The target was a DUF3291 domain-containing protein from Streptosporangiales.

Target sequence: MPALPWLERQPIDPQRQYVAMASRLPLKSYRFIPGFMRDTMRIRRQLGQATGLVGYTLNAGLARKTFWTFSVWEDQASLDKFAASDPHRAIIGRLRPRISPTRFEFFPISGSDLPLAWAQITARVS

Starting nanobody, numbered sequentially along its chain: QVKLEESGGGSVQTGGSLRLTCAASGRTSSLFAVGWFRQAPGKEREFVSGIFLPSGKTGYADSVKGRFTISRDNAKNTVDLQMNSLKPEDTAIYYCAADDLFRMGFEEEDFGYWGQGTQVTVSS

Modelled complex:
Amino acid sequence: MPALPWLERQPIDPQRQYVAMASRLPLKSYRFIPGFMRDTMRIRRQLGQATGLVGYTLNAGLARKTFWTFSVWEDQASLDKFAASDPHRAIIGRLRPRISPTRFEFFPISGSDLPLAWAQITARVS
Amino acid sequence: QVKLEESGGGSVQTGGSLRLTCAASGRTSSLFAVGWFRQAPGKEREFVSGIFLPSGKTGYADSVKGRFTISRDNAKNTVDLQMNSLKPEDTAIYYCAADDLFRMGFEEEDFGYWGQGTQVTVSS
Repeated sequence: MPALPWLERQPIDPQRQYVAMASRLPLKSYRFIPGFMRDTMRIRRQLGQATGLVGYTLNAGLARKTFWTFSVWEDQASLDKFAASDPHRAIIGRLRPRISPTRFEFFPISGSDLPLAWAQITARVS
Repeated sequence: QVKLEESGGGSVQTGGSLRLTCAASGRTSSLFAVGWFRQAPGKEREFVSGIFLPSGKTGYADSVKGRFTISRDNAKNTVDLQMNSLKPEDTAIYYCAADDLFRMGFEEEDFGYWGQGTQVTVSS
């Protein structure tokens, strides 16, 4: 699964501020990629049902064993509720021994700035 | 990588107060949560208090609620634990811990970075 397009889940108000989250998840070994890809599909199903999700995209850097996520939420509470819910919560718990140190950033973003290019996203978590 | 350094430990009489500080250095922009754990001699390490950095939400173990307060100082990039009304059973090594995974939990397994610990001793 290479880079997805920006997947918009609800209309964007260009004058509204949203909560963005970007992450970089480097795996320790190529052998963990199939399991990580399966877990990603489960999390995408969860995202499809998430309250307050504005949109998201994912990028699989298979050669570097590194995965990037970018999601935009109506508010911090919506993002926190998603992160605290299964399967995301359980998957992240099992993932810890299989990943190198991650990077992530939470930041406000104006609707007029969406979608971000992957170069902008990766720079924030480089 | 992230390094954590605890300070503020020491000895105090029952009923006294101490303030612990956890200073984070390195790539701290990737931290999601900071927590305090403690380990008394002969016991398992237990959760004391934690704070989620994006939201500011806090959590406390039942044994310390109302006596301990966790707070953060964005200007100093520190997280503090104010410990009031200390009791002999609060005697322990206190560890600062930080999580760089986005999981919304205060379980010991949620934390990937740990400090060396600071001793707190509460005498009768």

All structures and outcomes here were computed predictions, not measurements.

## Candidate 1: Asp110Tyr

We began with Asp110Tyr in the binder's CDR3 loop, which ranked lower than the starting design. The mutation traded a negative charge for a bulky aromatic ring. Neither version could be placed reliably on the target, so contacts offered no explanation, and the starting sequence remained the working design.

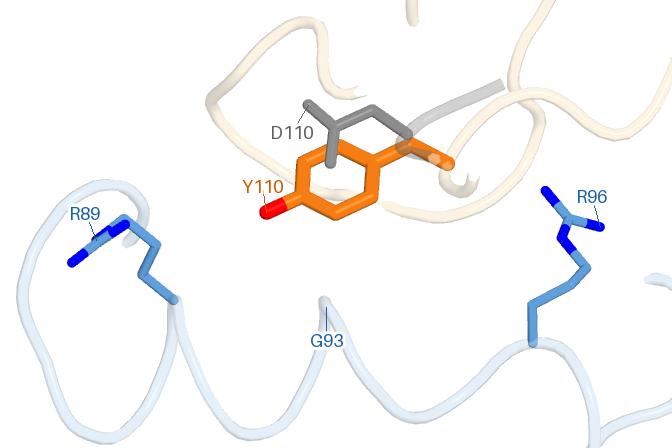
Asp110Tyr, with the old side chain in gray, the new one in orange, and target Arg89, Gly93 and Arg96 in blue. In every panel, a dashed line is a polar contact in that particular model; the description keeps to bonds found in a majority of the models.

## Candidate 2: Pro54Leu

Pro54Leu, in CDR2, also ranked lower. Proline restricts the backbone, so leucine may have loosened the loop. That was only a guess, because the binder's position was uncertain both before and after. Pro54 stayed.

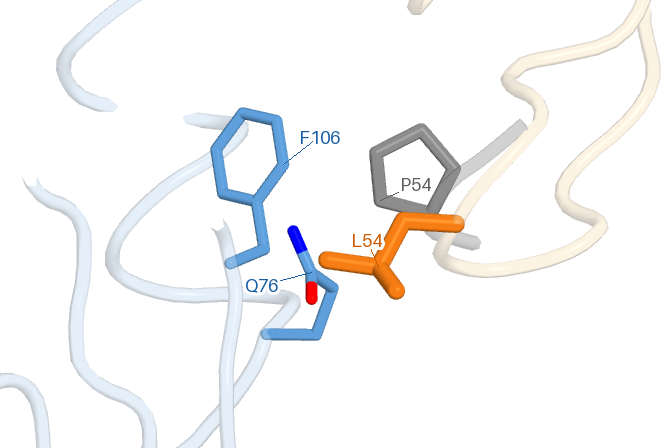
Pro54Leu, shown with target Gln76 and Phe106.

## Candidate 3: Arg103Asp

With Arg103Asp in the binder's CDR3, the candidate ranked below the working design and was dropped. A long, positive side chain had become short and negative, but without a dependable arrangement for either complex, the result could not be traced to any contact.

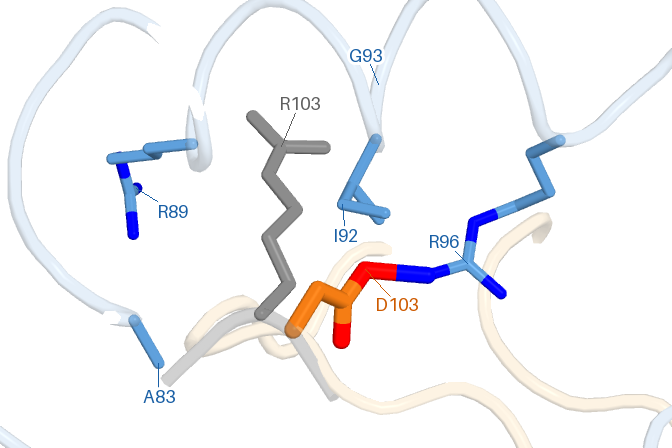
Binder mutation Arg103Asp, with target Ala83, Arg89, Ile92, Gly93 and Arg96.

## Candidate 4: Phe102Val

Next door in CDR3, Phe102Val brought a lower ranking too. Valine kept the position hydrophobic while offering much less surface for packing. That may have mattered, though neither version had a well-defined placement to check it against. The binder kept Phe102.

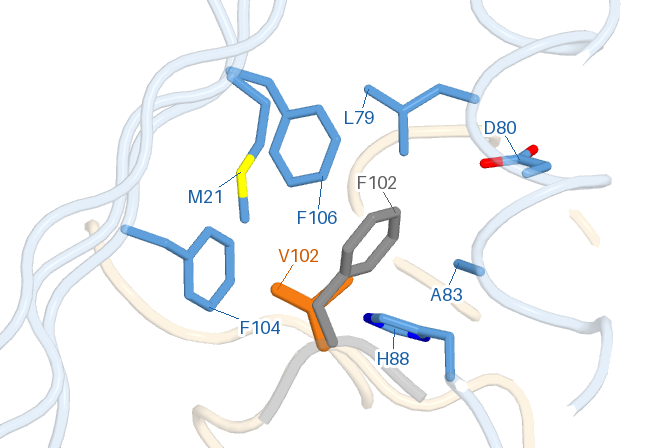
Phe102Val among target Met21, Leu79, Asp80, Ala83, His88, Phe104 and Phe106.

## Candidate 5: Ala33Asn

Ala33Asn, in CDR1, ranked higher and became the working design. The binder now had a predicted placement clear enough to read, yet Asn33 itself made no consistent contact with the target. The larger, polar side chain may have acted indirectly by shaping the loops, since its contacts did not explain the gain.

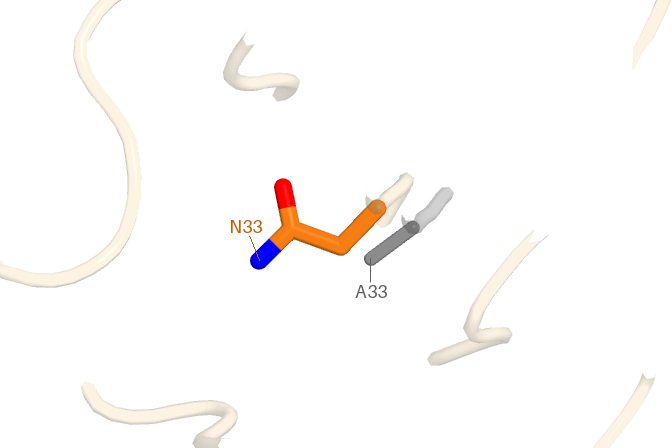
Ala33Asn, with no target residue near enough to be drawn.

## Candidate 6: Phe52Trp

In CDR2, Phe52Trp ranked above the working design and was carried forward. Phe52 had lacked a steady partner, whereas Trp52 hydrogen-bonded to target Asp80 and rested against target Ala83. Tryptophan has a ring NH that phenylalanine lacks, which plausibly suited a helix presenting an acid beside a small hydrophobic patch.

The interface shifted elsewhere as well. Binder Ser55 gained a hydrogen bond to target Asp80, binder Phe102 met target Phe104, and binder Arg103 settled against target Arg89. Meanwhile, binder Ser30 lost its packing against target Arg103 and Phe104, along with its hydrogen bond to the latter's backbone.

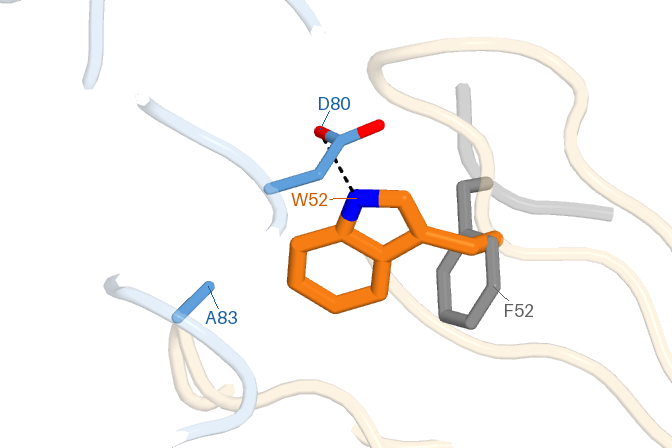
Phe52Trp beside target Asp80 and Ala83.

## Candidate 7: Asp100Glu

The CDR3 mutation Asp100Glu ranked lower. Asp100 had formed a salt bridge with target Arg96, but Glu100 only grazed target Thr102. Binder Tyr113 also lost a hydrogen bond to that arginine. Because the charge was unchanged, the likely issue was reach: an extra methylene can carry a carboxylate out of position. The aspartate was retained.

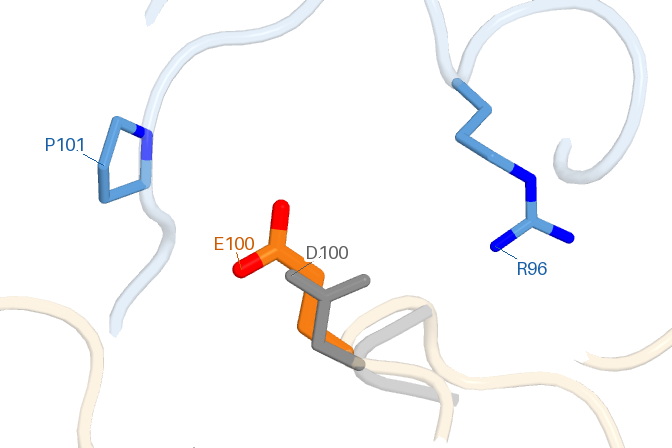
Asp100Glu, shown with target Arg96 and Pro101.

## Candidate 8: Ser30Gln

Back in CDR1, Ser30Gln earned a higher ranking and joined Asn33 and Trp52 in the working design. Ser30 had only brushed target Phe104. Gln30 packed against that residue and hydrogen-bonded to its backbone, restoring the kind of contact lost when Trp52 arrived. The longer polar side chain probably spanned a gap to the target strand that serine no longer could.

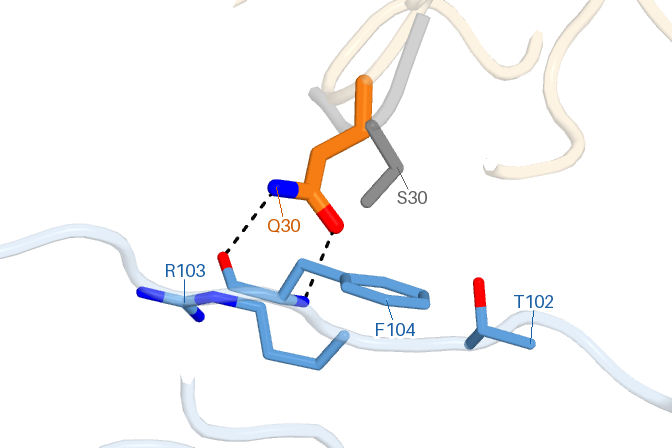
Ser30Gln alongside target Thr102, Arg103 and Phe104.

## Candidate 9: Phe32Trp

Phe32Trp, also in CDR1, ranked about level with the working design. Both rings lay against target Phe104 and Phe106, and tryptophan added a hydrogen bond to the backbone of target Phe104. Binder Phe102 also picked up contact with target Phe82. However, binder Gln30 lost both its hydrogen bond and its packing at target Phe104. The two CDR1 residues seemed to compete for the same stretch of strand, so gains and losses may have cancelled. Phe32 stayed.

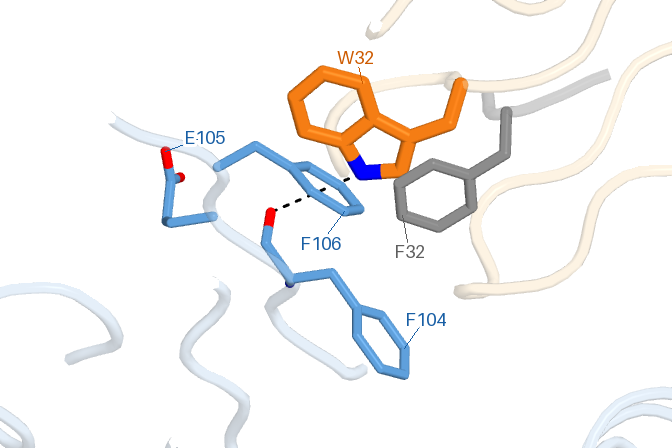
Phe32Trp with target Phe104, Glu105 and Phe106.

## Candidate 10: Met104Phe

Met104Phe, in the binder's CDR3, left the ranking essentially unchanged and was not adopted. Methionine had lain across target Asp80, Ala83 and Ala84, while its backbone hydrogen-bonded to target Arg89 and to the backbone of target Ala83. Phenylalanine preserved all of this except the contact with Asp80. Either large hydrophobic side chain appeared able to cover the alanines on this helix.

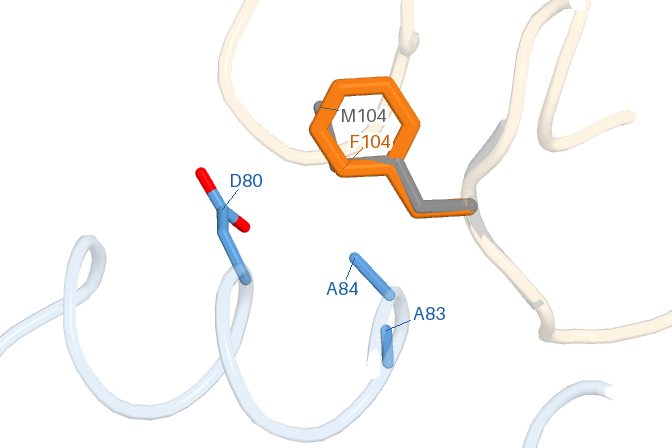
Binder mutation Met104Phe, with target Asp80, Ala83 and Ala84.

## Candidate 11: Arg103Ile

The candidate carrying Arg103Ile in CDR3 ranked far lower. Binder Arg103 had packed against target Arg89 and Ile92, with its positive charge close to that of target Arg96. Isoleucine kept the packing and removed the apparent repulsion, although binder Phe102 lost contact with target His88.

Those changes hardly accounted for so large a drop. Since aspartate had also ranked lower here, arginine's long, flexible side chain may have helped the loop sit against the target. It remained in the working design.

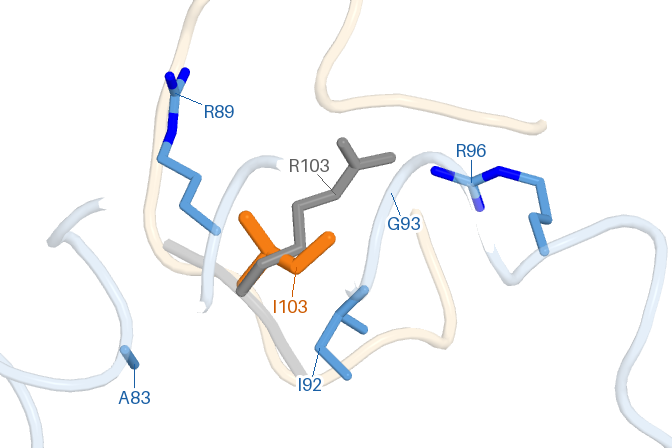
Binder mutation Arg103Ile, shown with target Ala83, Arg89, Ile92, Gly93 and Arg96.

## Candidate 12: Tyr113Phe

At the end of CDR3, Tyr113Phe ranked about the same. In the working design at this point, Tyr113 made only glancing contact with target Arg96, and phenylalanine did likewise. The hydroxyl group therefore seemed to contribute little, and the mutation was not carried forward.

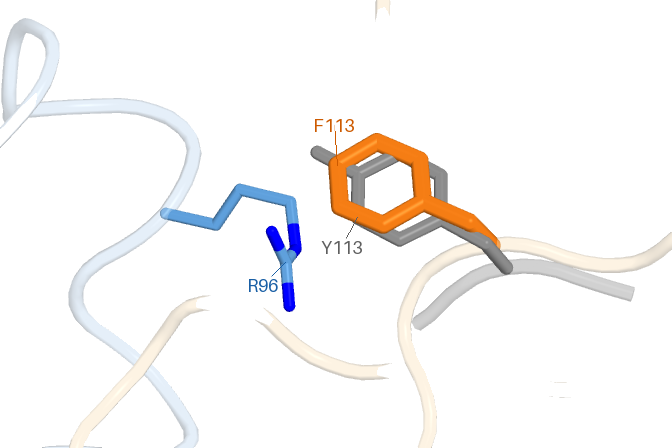
Tyr113Phe near target Arg96.

## Candidate 13: Met104Ser

A lower ranking followed Met104Ser in the binder's CDR3. Serine kept the backbone hydrogen bonds to target Ala83 and Arg89 and still touched target Ala83 and Ala84, but it lost methionine's contact with target Asp80. Phenylalanine had lost that same contact without penalty, so a likelier reason was that small, polar serine buried less hydrophobic surface. Methionine was kept.

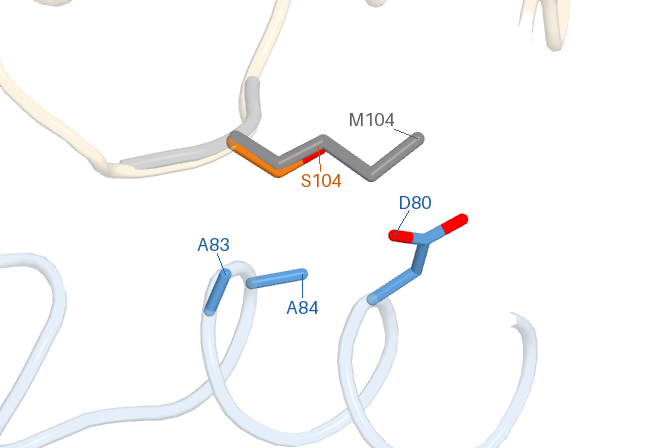
Binder mutation Met104Ser beside target Asp80, Ala83 and Ala84.

## Candidate 14: Phe102Met

Phe102Met, in CDR3, ranked below the working design and was set aside. The phenyl ring had nestled among target Met21, Leu79, Ala83, His88, Phe104 and Phe106, a largely hydrophobic pocket formed by helix and strand residues. Methionine no longer reached Ala83 or His88 there, though it kept the other partners. Together with the earlier valine result, this suggested that a broad, flat ring mattered beyond hydrophobicity alone.

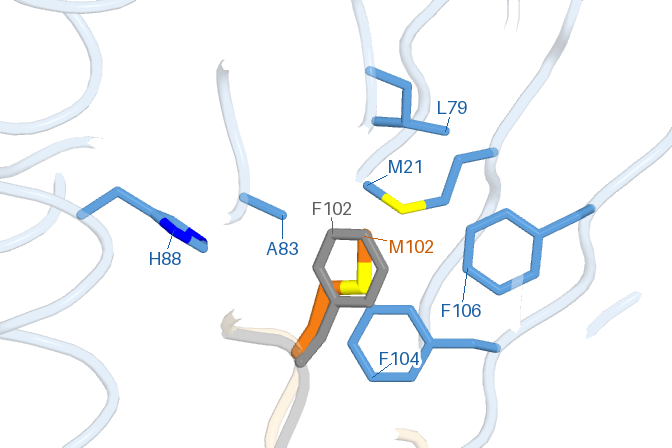
Phe102Met among target Met21, Leu79, Ala83, His88, Phe104 and Phe106.

## Candidate 15: Tyr113Trp

With Tyr113Trp in CDR3, the ranking held roughly steady, and tyrosine stayed. The larger ring, like the original, merely skimmed target Arg96. Tyrosine, phenylalanine and tryptophan had all fared alike, as one might expect at the rim of an interface.

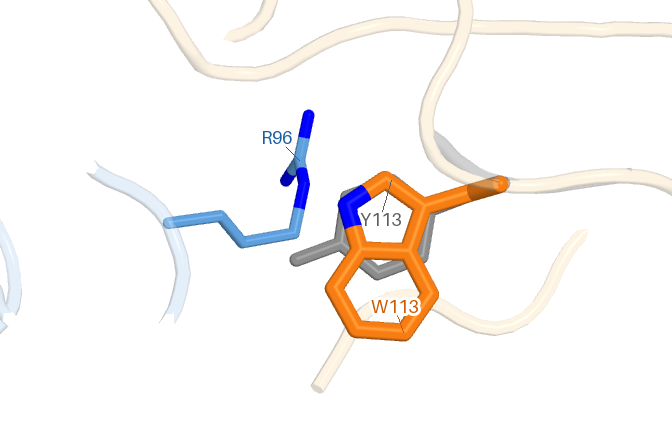
Tyr113Trp, shown with target Arg96.

## The final design and what the predictions favored

The best design combined Ala33Asn, Phe52Trp and Ser30Gln. It ranked far higher than the start, and its interface was predicted with moderate confidence.

Final sequence: QVKLEESGGGSVQTGGSLRLTCAASGRTSQLFNVGWFRQAPGKEREFVSGIWLPSGKTGYADSVKGRFTISRDNAKNTVDLQMNSLKPEDTAIYYCAADDLFRMGFEEEDFGYWGQGTQVTVSS

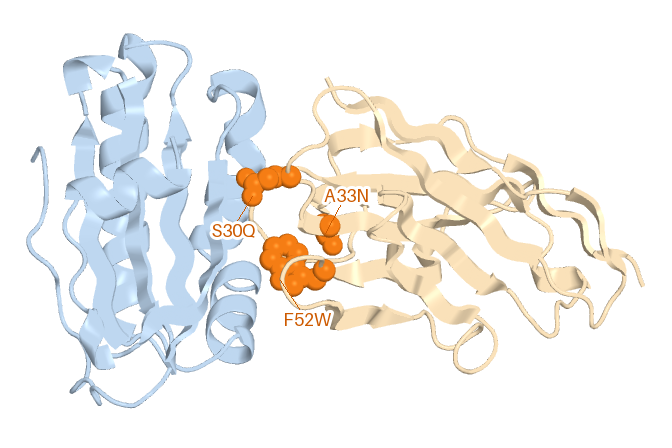
The whole final complex, with the target in pale blue, the binder in pale orange, and the side chains changed by Ser30Gln, Ala33Asn and Phe52Trp as orange spheres.

So what did this target want from a binder? The predictions favored an aromatic ring at binder position 102, filling the hydrophobic pocket, with arginine at 103 and a large hydrophobic residue at 104. Along the target strand, they favored an aromatic residue at binder position 32 against target Phe104 and Phe106, and glutamine at binder position 30 to reach the strand's backbone. Target Asp80 was met by hydrogen-bond donors, binder Trp52 and Ser55. Binder Asn33 was preferred despite having no steady contact.

The target's arginines were paired with acids: binder Asp99 and Asp100 formed salt bridges with target Arg96, and binder Asp110 with target Arg89. Binder Leu101 lay against target Ile92 and Arg96, although neither it nor Asp99 was varied.

In the binder, the predictions argued against lengthening Asp100, giving up the ring of Phe102, shrinking Met104 to serine, or replacing Arg103 merely because a like charge sat nearby. Asp110Tyr and Pro54Leu were also disfavored, though both were tried only before the binder had a clear placement. Exchanging aromatic rings at binder positions 32 and 113 offered no predicted gain.